# Fitting a nanobody to an archaeal PIN domain

The target is a PIN domain-containing protein from Archaea. The site is mostly helical, with a patch of alanine, methionine and leucine side chains bordered by charged residues.

Target sequence: MVYADTDLFLALLKPSDWLKENSRKIYERYRGQITTSEATLMELLILSKKFSLDPVRIMAAVMAMTNIEDEAYLRAAYYMKEHGLNPFDALHAAKCGGTIISSDKAFDKLGIKRIKLEKPEED

Starting nanobody (VHH): QLQLQESGPGLVKPSETLSLTCTVSGGSISSRVGFWSWIRQPPGKGLEWIGHIYLSRIATYNPSLKNRVTISVDTSKNQFSLKLSSVTAADTAVYYCARESVLEYDYDSRGQGTLVTVSS

In silico complex, binder last:
């Protein structure tokens, strides 16, 4: 197994990149042996907005290129694309399991039960 | 070898729902390597992307069609389907199902296409 950081995936997935041709060669050489971490996945969600890339396609491609099976980051990408959440809130929504403690109203329209920090507990 | 085949009615009345099915053979609809896509080509015009679905549940649609289109998967039959509601003559086209590469921004497999005419 060979670990790749964000640069491999950006080079492969951006429309153009000065590393793209060499990155394709490296990918083909190590196909099926590439791994990465959640740090890379989170960074790619953030950078997809900066580079105007489709976060769902980015996460799908990374999952296809690696052995990562955790779909939370794919769900987060969907929240970013379809509901306009920032990457961090998108990941909170993807990981919370349907209930979240938060003061952020953005979660109210996602079918998530929100325990509201801004309101007093009822007696 | 991956093969895709469209099926469904070739004639649909205005205001009704166009319904097509794509049968996939030589590969799994649950594969992580591709999006399962519907595209169409109206007479005398270029290809128009309708939408795609990934892992049987993550569907994305052309914004111009979003409120009329649904793409779904039947994994037991290795099929995915298109429903386009409230059709008009503008929806007359050759409809193709395709696998869209997650890596290359292109279609690596495509069906033969089926003509759907919207007419009274």
């Amino acid at each position: 197994m060979v670990y790749a950081d964000t640069d491999l995936f950006l080079a492969l997935l951006k429309p153009s990149d000065w590393l793209k041709e060499n990155s394709r060669k490296i990918y083909e050489r190590y196909r099926g042996q590439i791994t990465t971490s959640e740090a890379t996945l989170m960074e790619l969600l953030i950078l997809s907005k900066k580079f105007s890339l489709d976060p769902v396609r980015i996460m799908a491609a990374v999952m296809a290129m690696t052995n990562i099976e955790d779909e939370a980051y794919l769900r987060a990408a969907y929240y970013m694309k379809e509901h306009g959440l920032n990457p961090f809130d998108a990941l909170h929504a993807a990981k919370c399991g349907g209930t979240i403690i938060s003061s952020d109203k953005a979660f109210d329209k996602l079918g998530i039960k929100r325990i509201k920090l801004e309101k007093p507990e009822e007696d | 070898q991956l093969q895709l085949q469209e099926s469904g009615p070739g004639l649909v009345k205005p205001s009704e729902t166009l319904s097509l099915t794509c049968t996939v053979s030589g590969g799994s609809i649950s594969s992580r390597v591709g999006f399962w896509s519907w595209i169409r080509q109206p007479p005398g015009k270029g290809l128009e992307w309708i939408g795609h679905i990934y892992l049987s549940r993550i569907a994305t649609y052309n914004p111009s069609l979003k409120n009329r289109v649904t793409i779904s998967v039947d994994t037991s039959k290795n099929q995915f389907s298109l429903k386009l509601s409230s059709v008009t003559a503008a929806d007359t086209a050759v409809y193709y199902c395709a696998r869209e590469s997650v890596l290359e921004y292109d279609y690596d497999s495509r069906g033969q296409g089926t003509l759907v005419t919207v007419s009274s």

All structures and binding outcomes here are computed predictions, not laboratory measurements. Numbering runs sequentially along each chain, without an antibody scheme.

In the starting model, the binder's Phe35, Tyr54, Val102 and Leu103 cover the area around target Ala60 and Ala61. Both chains have an Arg57: the target's pairs with binder Glu100, and the binder's with target Glu71. Each mutant is built on the best design so far, called the baseline.

## The margins of CDR1 and CDR2

Benchmarked against the starting design, the Gly34→Phe and Ala59→Ile mutant ranks higher for predicted binding. Position 34 has no lasting target contact before or after, and position 59 only grazes target Tyr78 either way. Elsewhere, binder Arg32 settles against target Asn67, while binder Ile58 leaves target Tyr78. These contacts do not clearly explain the gain. Both replacements enter the baseline.

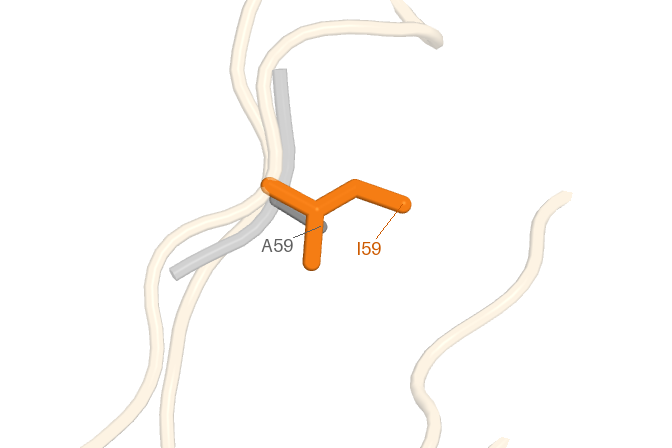
Ala59→Ile, with the old side chain gray and the new one orange; target residues, blue in close-ups, are too distant to appear here. Each close-up shows one of several predicted models, with close polar atoms joined by dashes; some don't hold up in repeat predictions, and the text doesn't count them.

## Around target Arg57 and the alanine patch

In comparison to the baseline, the binder carrying Glu100→Tyr shows a large loss of predicted affinity. The CDR3 glutamate forms a salt bridge with target Arg57, whereas the mutant cannot be placed reliably on the target. A bulky ring may simply not fit here.

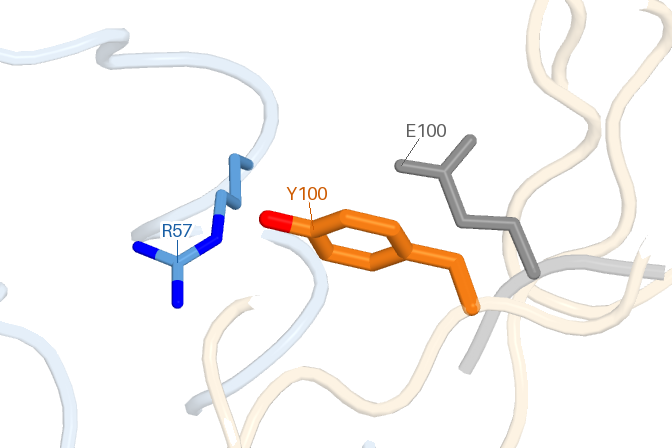
Glu100→Tyr beside target Arg57.

For Tyr54→His with Thr60→Ser, the predicted outcome is a steep drop in affinity. In the baseline's CDR2, Tyr54 lies against target Ala60 and Leu74, and Thr60 against target Lys81. The mutant has no trustworthy pose. Both replacements remove nonpolar surface, so either could be responsible.

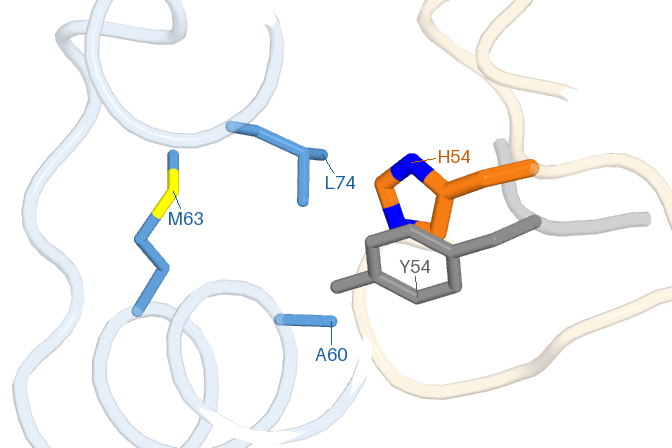
Tyr54→His with target Ala60, Met63 and Leu74.

Set against the baseline, the Arg32→Thr and Tyr54→Gly mutant ranks far lower for predicted binding. The baseline's Arg32, in CDR1, hydrogen-bonds to the backbone of target Met63 and Ile68 and touches Asn67. Threonine is probably too short to do this, and glycine removes the ring covering target Ala60 and Leu74. The mutant's placement is uncertain, and the two effects cannot be separated.

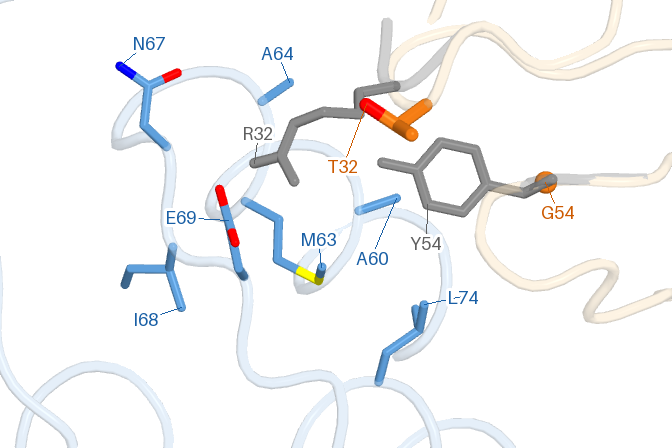
Arg32→Thr and Tyr54→Gly laid onto the earlier design's pose, near target Ala60, Met63, Asn67, Ile68 and Leu74.

Compared with the baseline, the binder carrying Glu104→Ser shows essentially no change in computed affinity. Both residues make a backbone hydrogen bond with target Arg57, which suggests that the acidic side chain adds little. The baseline keeps Glu104.

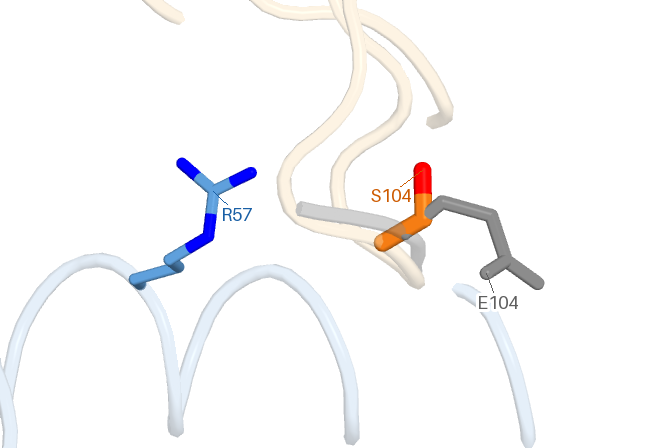
Glu104→Ser next to target Arg57.

For Glu100→Gln, the prediction is about the same affinity. Neutral glutamine gives up the salt bridge to target Arg57 and finds no steady partner. Binder Leu103 and Tyr105 gain hydrogen bonds to that arginine as Ser101 loses one, and binder Arg32 leaves target Asn67. The new bonds may compensate, implying that tyrosine's earlier problem is shape more than lost charge. Glu100 stays.

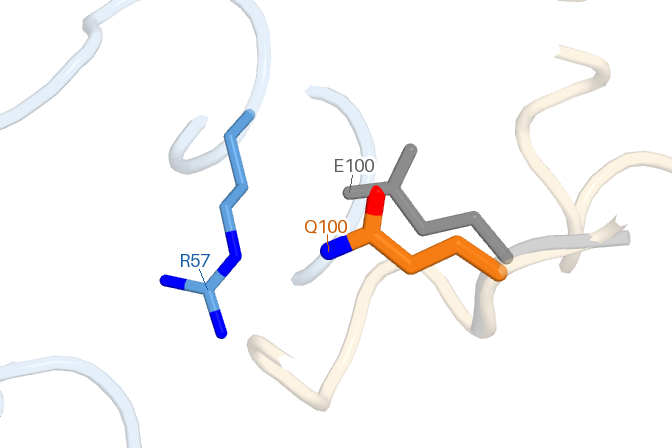
Glu100→Gln beside target Arg57.

Benchmarked against the baseline, the Leu103→Ser mutant ranks far lower for modelled binding. This CDR3 leucine nestles among target Tyr27, Ala61 and Met65, and with serine no dependable pose emerges. A small polar side chain likely leaves that hydrophobic surface uncovered.

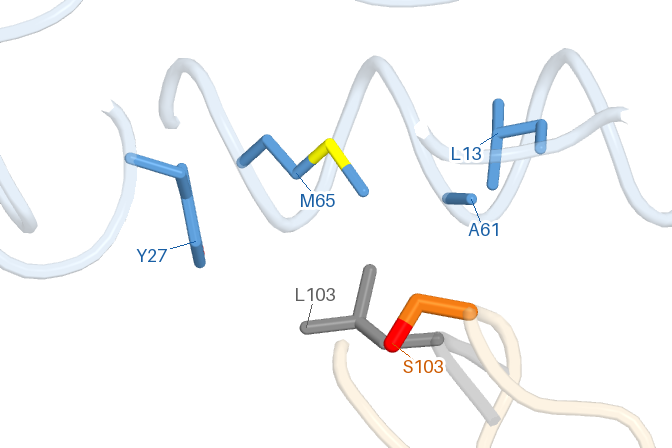
Leu103→Ser among target Leu13, Tyr27, Ala61 and Met65.

Relative to the baseline, the binder carrying Phe35→Met shows about the same predicted affinity. The CDR1 ring rests on target Arg57 and Ala60, while methionine only brushes that arginine. Binder Tyr54 trades target Leu74 for Val56 and Arg57, and binder Leu55 reaches target Met63. This repacking may offset the loss. Phe35 is retained.

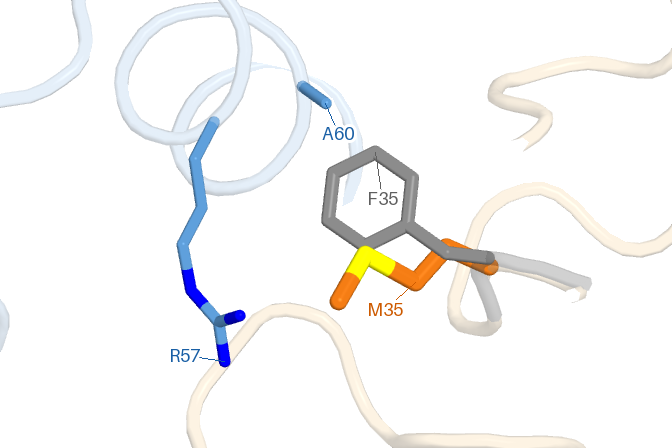
Phe35→Met with target Arg57 and Ala60.

For Tyr54→Phe with Glu104→Met, the expected outcome is a large loss of affinity. In the baseline, Tyr54 covers target Ala60 and Leu74, and Glu104 has its backbone bond to target Arg57. The mutant's pose is unresolved. Since position 104 tolerates serine, the missing tyrosine hydroxyl is a suspect, though methionine could cause trouble of its own.

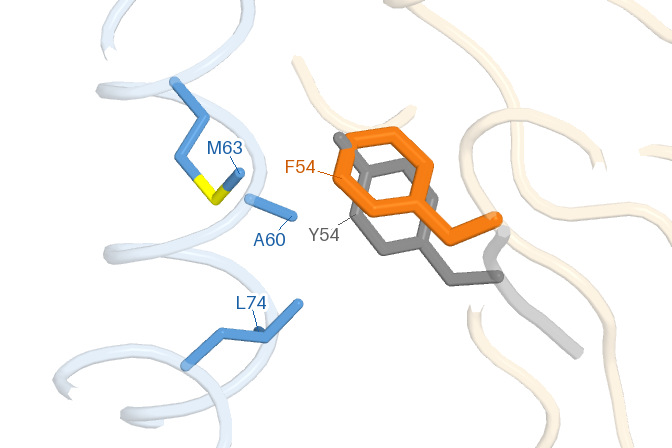
Tyr54→Phe near target Ala60, Met63 and Leu74.

## Polar contacts around the rim

Against the baseline, the Arg32→Tyr and Tyr105→Trp mutant ranks far lower for predicted binding. It replaces the arginine that bonds to the backbone of target Met63 and Ile68, and enlarges the ring lying on target Arg57. Either aromatic could be hard to accommodate, but no reliable model shows which.

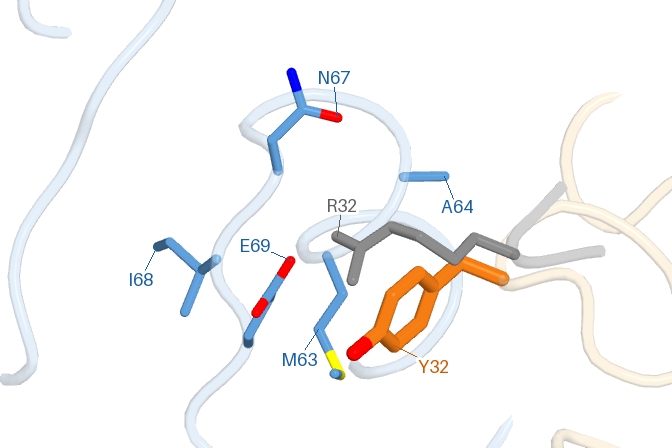
Arg32→Tyr with target Met63, Ala64, Asn67, Ile68 and Glu69.

In comparison to the baseline, the binder carrying Arg57→Gly shows a loss of predicted affinity. This CDR2 arginine forms the salt bridge with target Glu71, while glycine makes no lasting contact. Binder Arg32 also slips off target Asn67. The charge pair appears useful, though added loop flexibility may contribute to the loss.

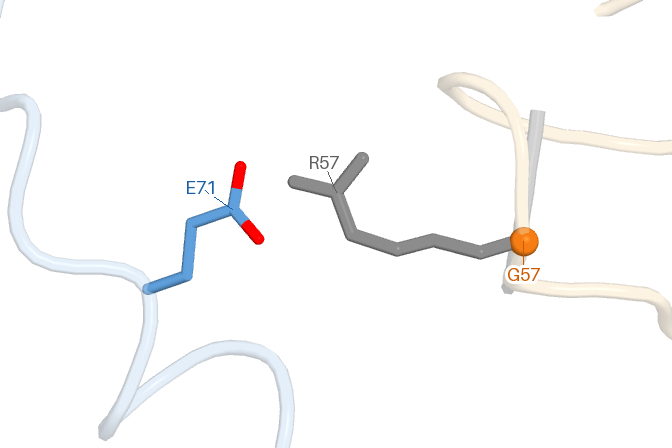
Binder Arg57→Gly opposite target Glu71.

For Tyr105→Asn, the predicted outcome is a gain of affinity. Where the CDR3 tyrosine leans on target Arg57, asparagine hydrogen-bonds to it, although binder Ser101 loses its own bond there. Binder Arg32 and Leu55 also gain packing against target Met63, and binder Thr60 against target Tyr78. A compact amide may suit the arginine while letting the other loops sit closer. Asn105 joins the baseline.

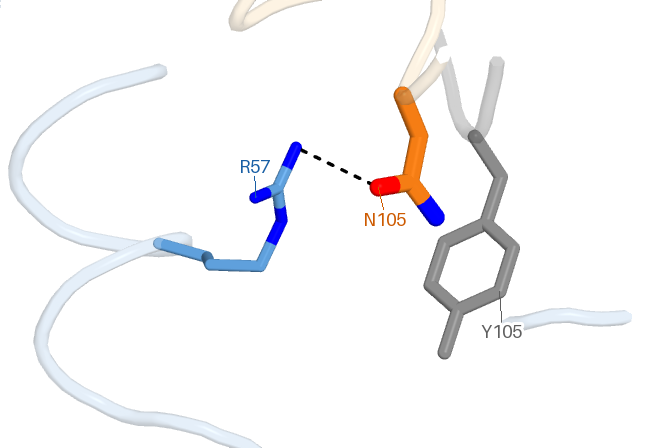
Tyr105→Asn beside target Arg57.

## The hydrophobic surface near target Met65

Benchmarked against this new baseline, the Leu103→Ile and Asp106→Tyr mutant ranks lower for computed binding. Leucine now touches target Tyr27, Ala61, Ala64 and Met65. Isoleucine keeps only Ala64 and Met65, perhaps because it branches closer to the backbone. Binder Arg32 and Leu55 lose their packing against target Met63, and binder Glu104 approaches the like-charged target Glu28. Position 106 has no steady contact either way, but could act indirectly.

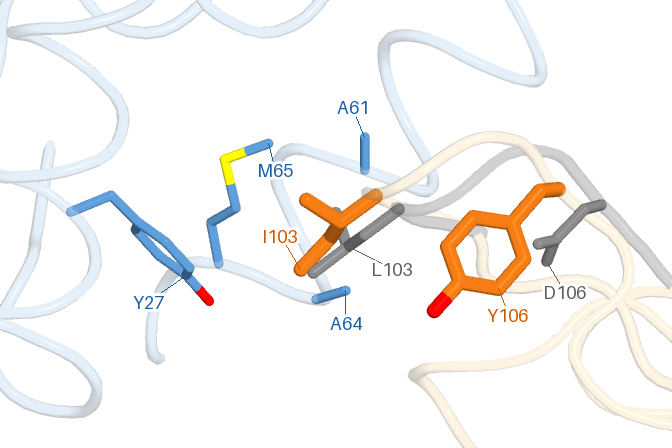
Leu103→Ile and Asp106→Tyr, with target Tyr27, Ala61, Ala64 and Met65.

Compared with the baseline, the binder carrying Phe35→Asp and Leu103→Ile shows a large loss of modelled affinity. Aspartate abandons the ring's contacts with target Arg57 and Ala60. Isoleucine keeps target Tyr27 and Met65 and adds a backbone bond to target Arg57, but misses Ala61 and Ala64. Amid other CDR2 shifts, binder Tyr54 loses target Leu74 and its hydrogen bond to the Ala60 backbone. Poorer coverage of the alanines is a plausible cause.

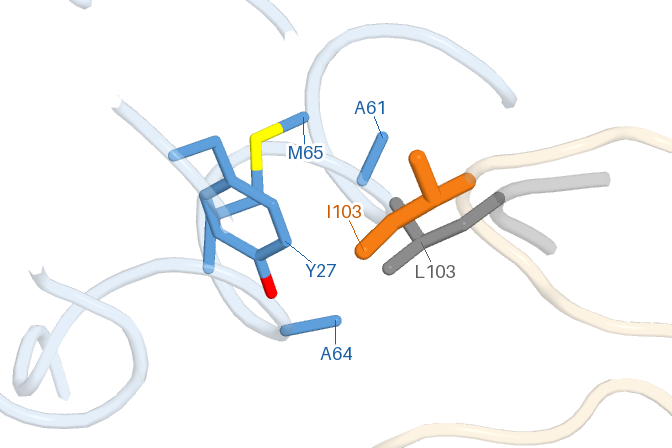
Leu103→Ile among target Tyr27, Ala61, Ala64 and Met65.

For Phe35→Tyr with Leu103→Met, the prediction is a sharp fall in affinity. The original pair covers target Ala60, Ala61, Ala64 and their neighbours, while the mutant yields no convincing pose. An added hydroxyl or a more flexible chain might disturb that fit, but the cause remains open.

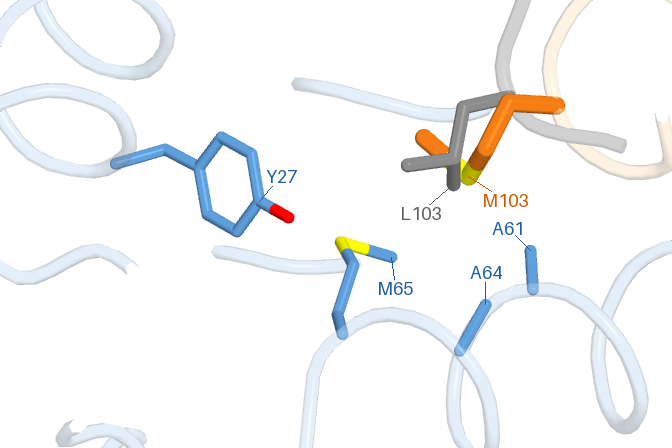
Leu103→Met with target Tyr27, Ala61, Ala64 and Met65.

## CDR1 near target Met63

Benchmarked against the baseline, the Arg32→Lys and Val33→Tyr mutant ranks higher for predicted binding. Lysine keeps arginine's packing and backbone hydrogen bond at target Met63, bonds to the backbone of Thr66 instead of Ile68, and adds contact with Ala64. At binder position 33, both valine and tyrosine rest on target Ala64. Lysine's amine may suit the carbonyls at this helix end, but either replacement could supply the gain. Both are kept.

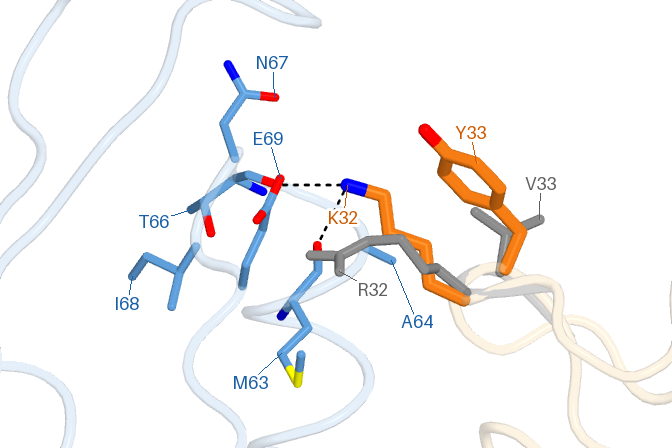
Arg32→Lys and Val33→Tyr near target Met63, Ala64, Thr66 and Ile68.

## The whole interface

The best design combines Arg32→Lys, Val33→Tyr, Gly34→Phe, Ala59→Ile and Tyr105→Asn. It ranks far above the start for predicted binding, and its interface is modelled with moderate confidence.

Final sequence: QLQLQESGPGLVKPSETLSLTCTVSGGSISSKYFFWSWIRQPPGKGLEWIGHIYLSRIITYNPSLKNRVTISVDTSKNQFSLKLSSVTAADTAVYYCARESVLENDYDSRGQGTLVTVSS

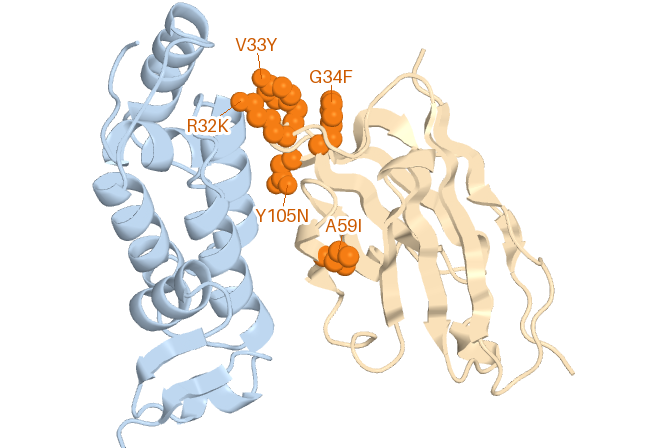
The final complex, with the target pale blue, the binder pale orange and side chains that differ from the start as orange spheres.

## What this target wants

The predictions favor close hydrophobic coverage of target Ala60, Ala61, Ala64 and Met65. Leucine is the preferred fit at binder position 103, and position 35 accepts phenylalanine or methionine. Binder Tyr54 looks worth preserving, although it is only ever replaced alongside another residue.

Around that patch, the models favor polar partners on the binder: a long, positive side chain at 32 for the target backbone, arginine at 57 for target Glu71, and asparagine at 105 for target Arg57. Negative charge appears dispensable at either binder position 100 or 104. Tyr33, Phe34 and Ile59 come from favorable pairs, so their individual value is unknown.

The predictions argue most directly against tyrosine at binder position 100, serine at 103 and glycine at 57. Paired replacements also suggest avoiding aspartate at 35 and short or aromatic residues at 32, and treating even conservative swaps at 35, 54 and 103 with caution.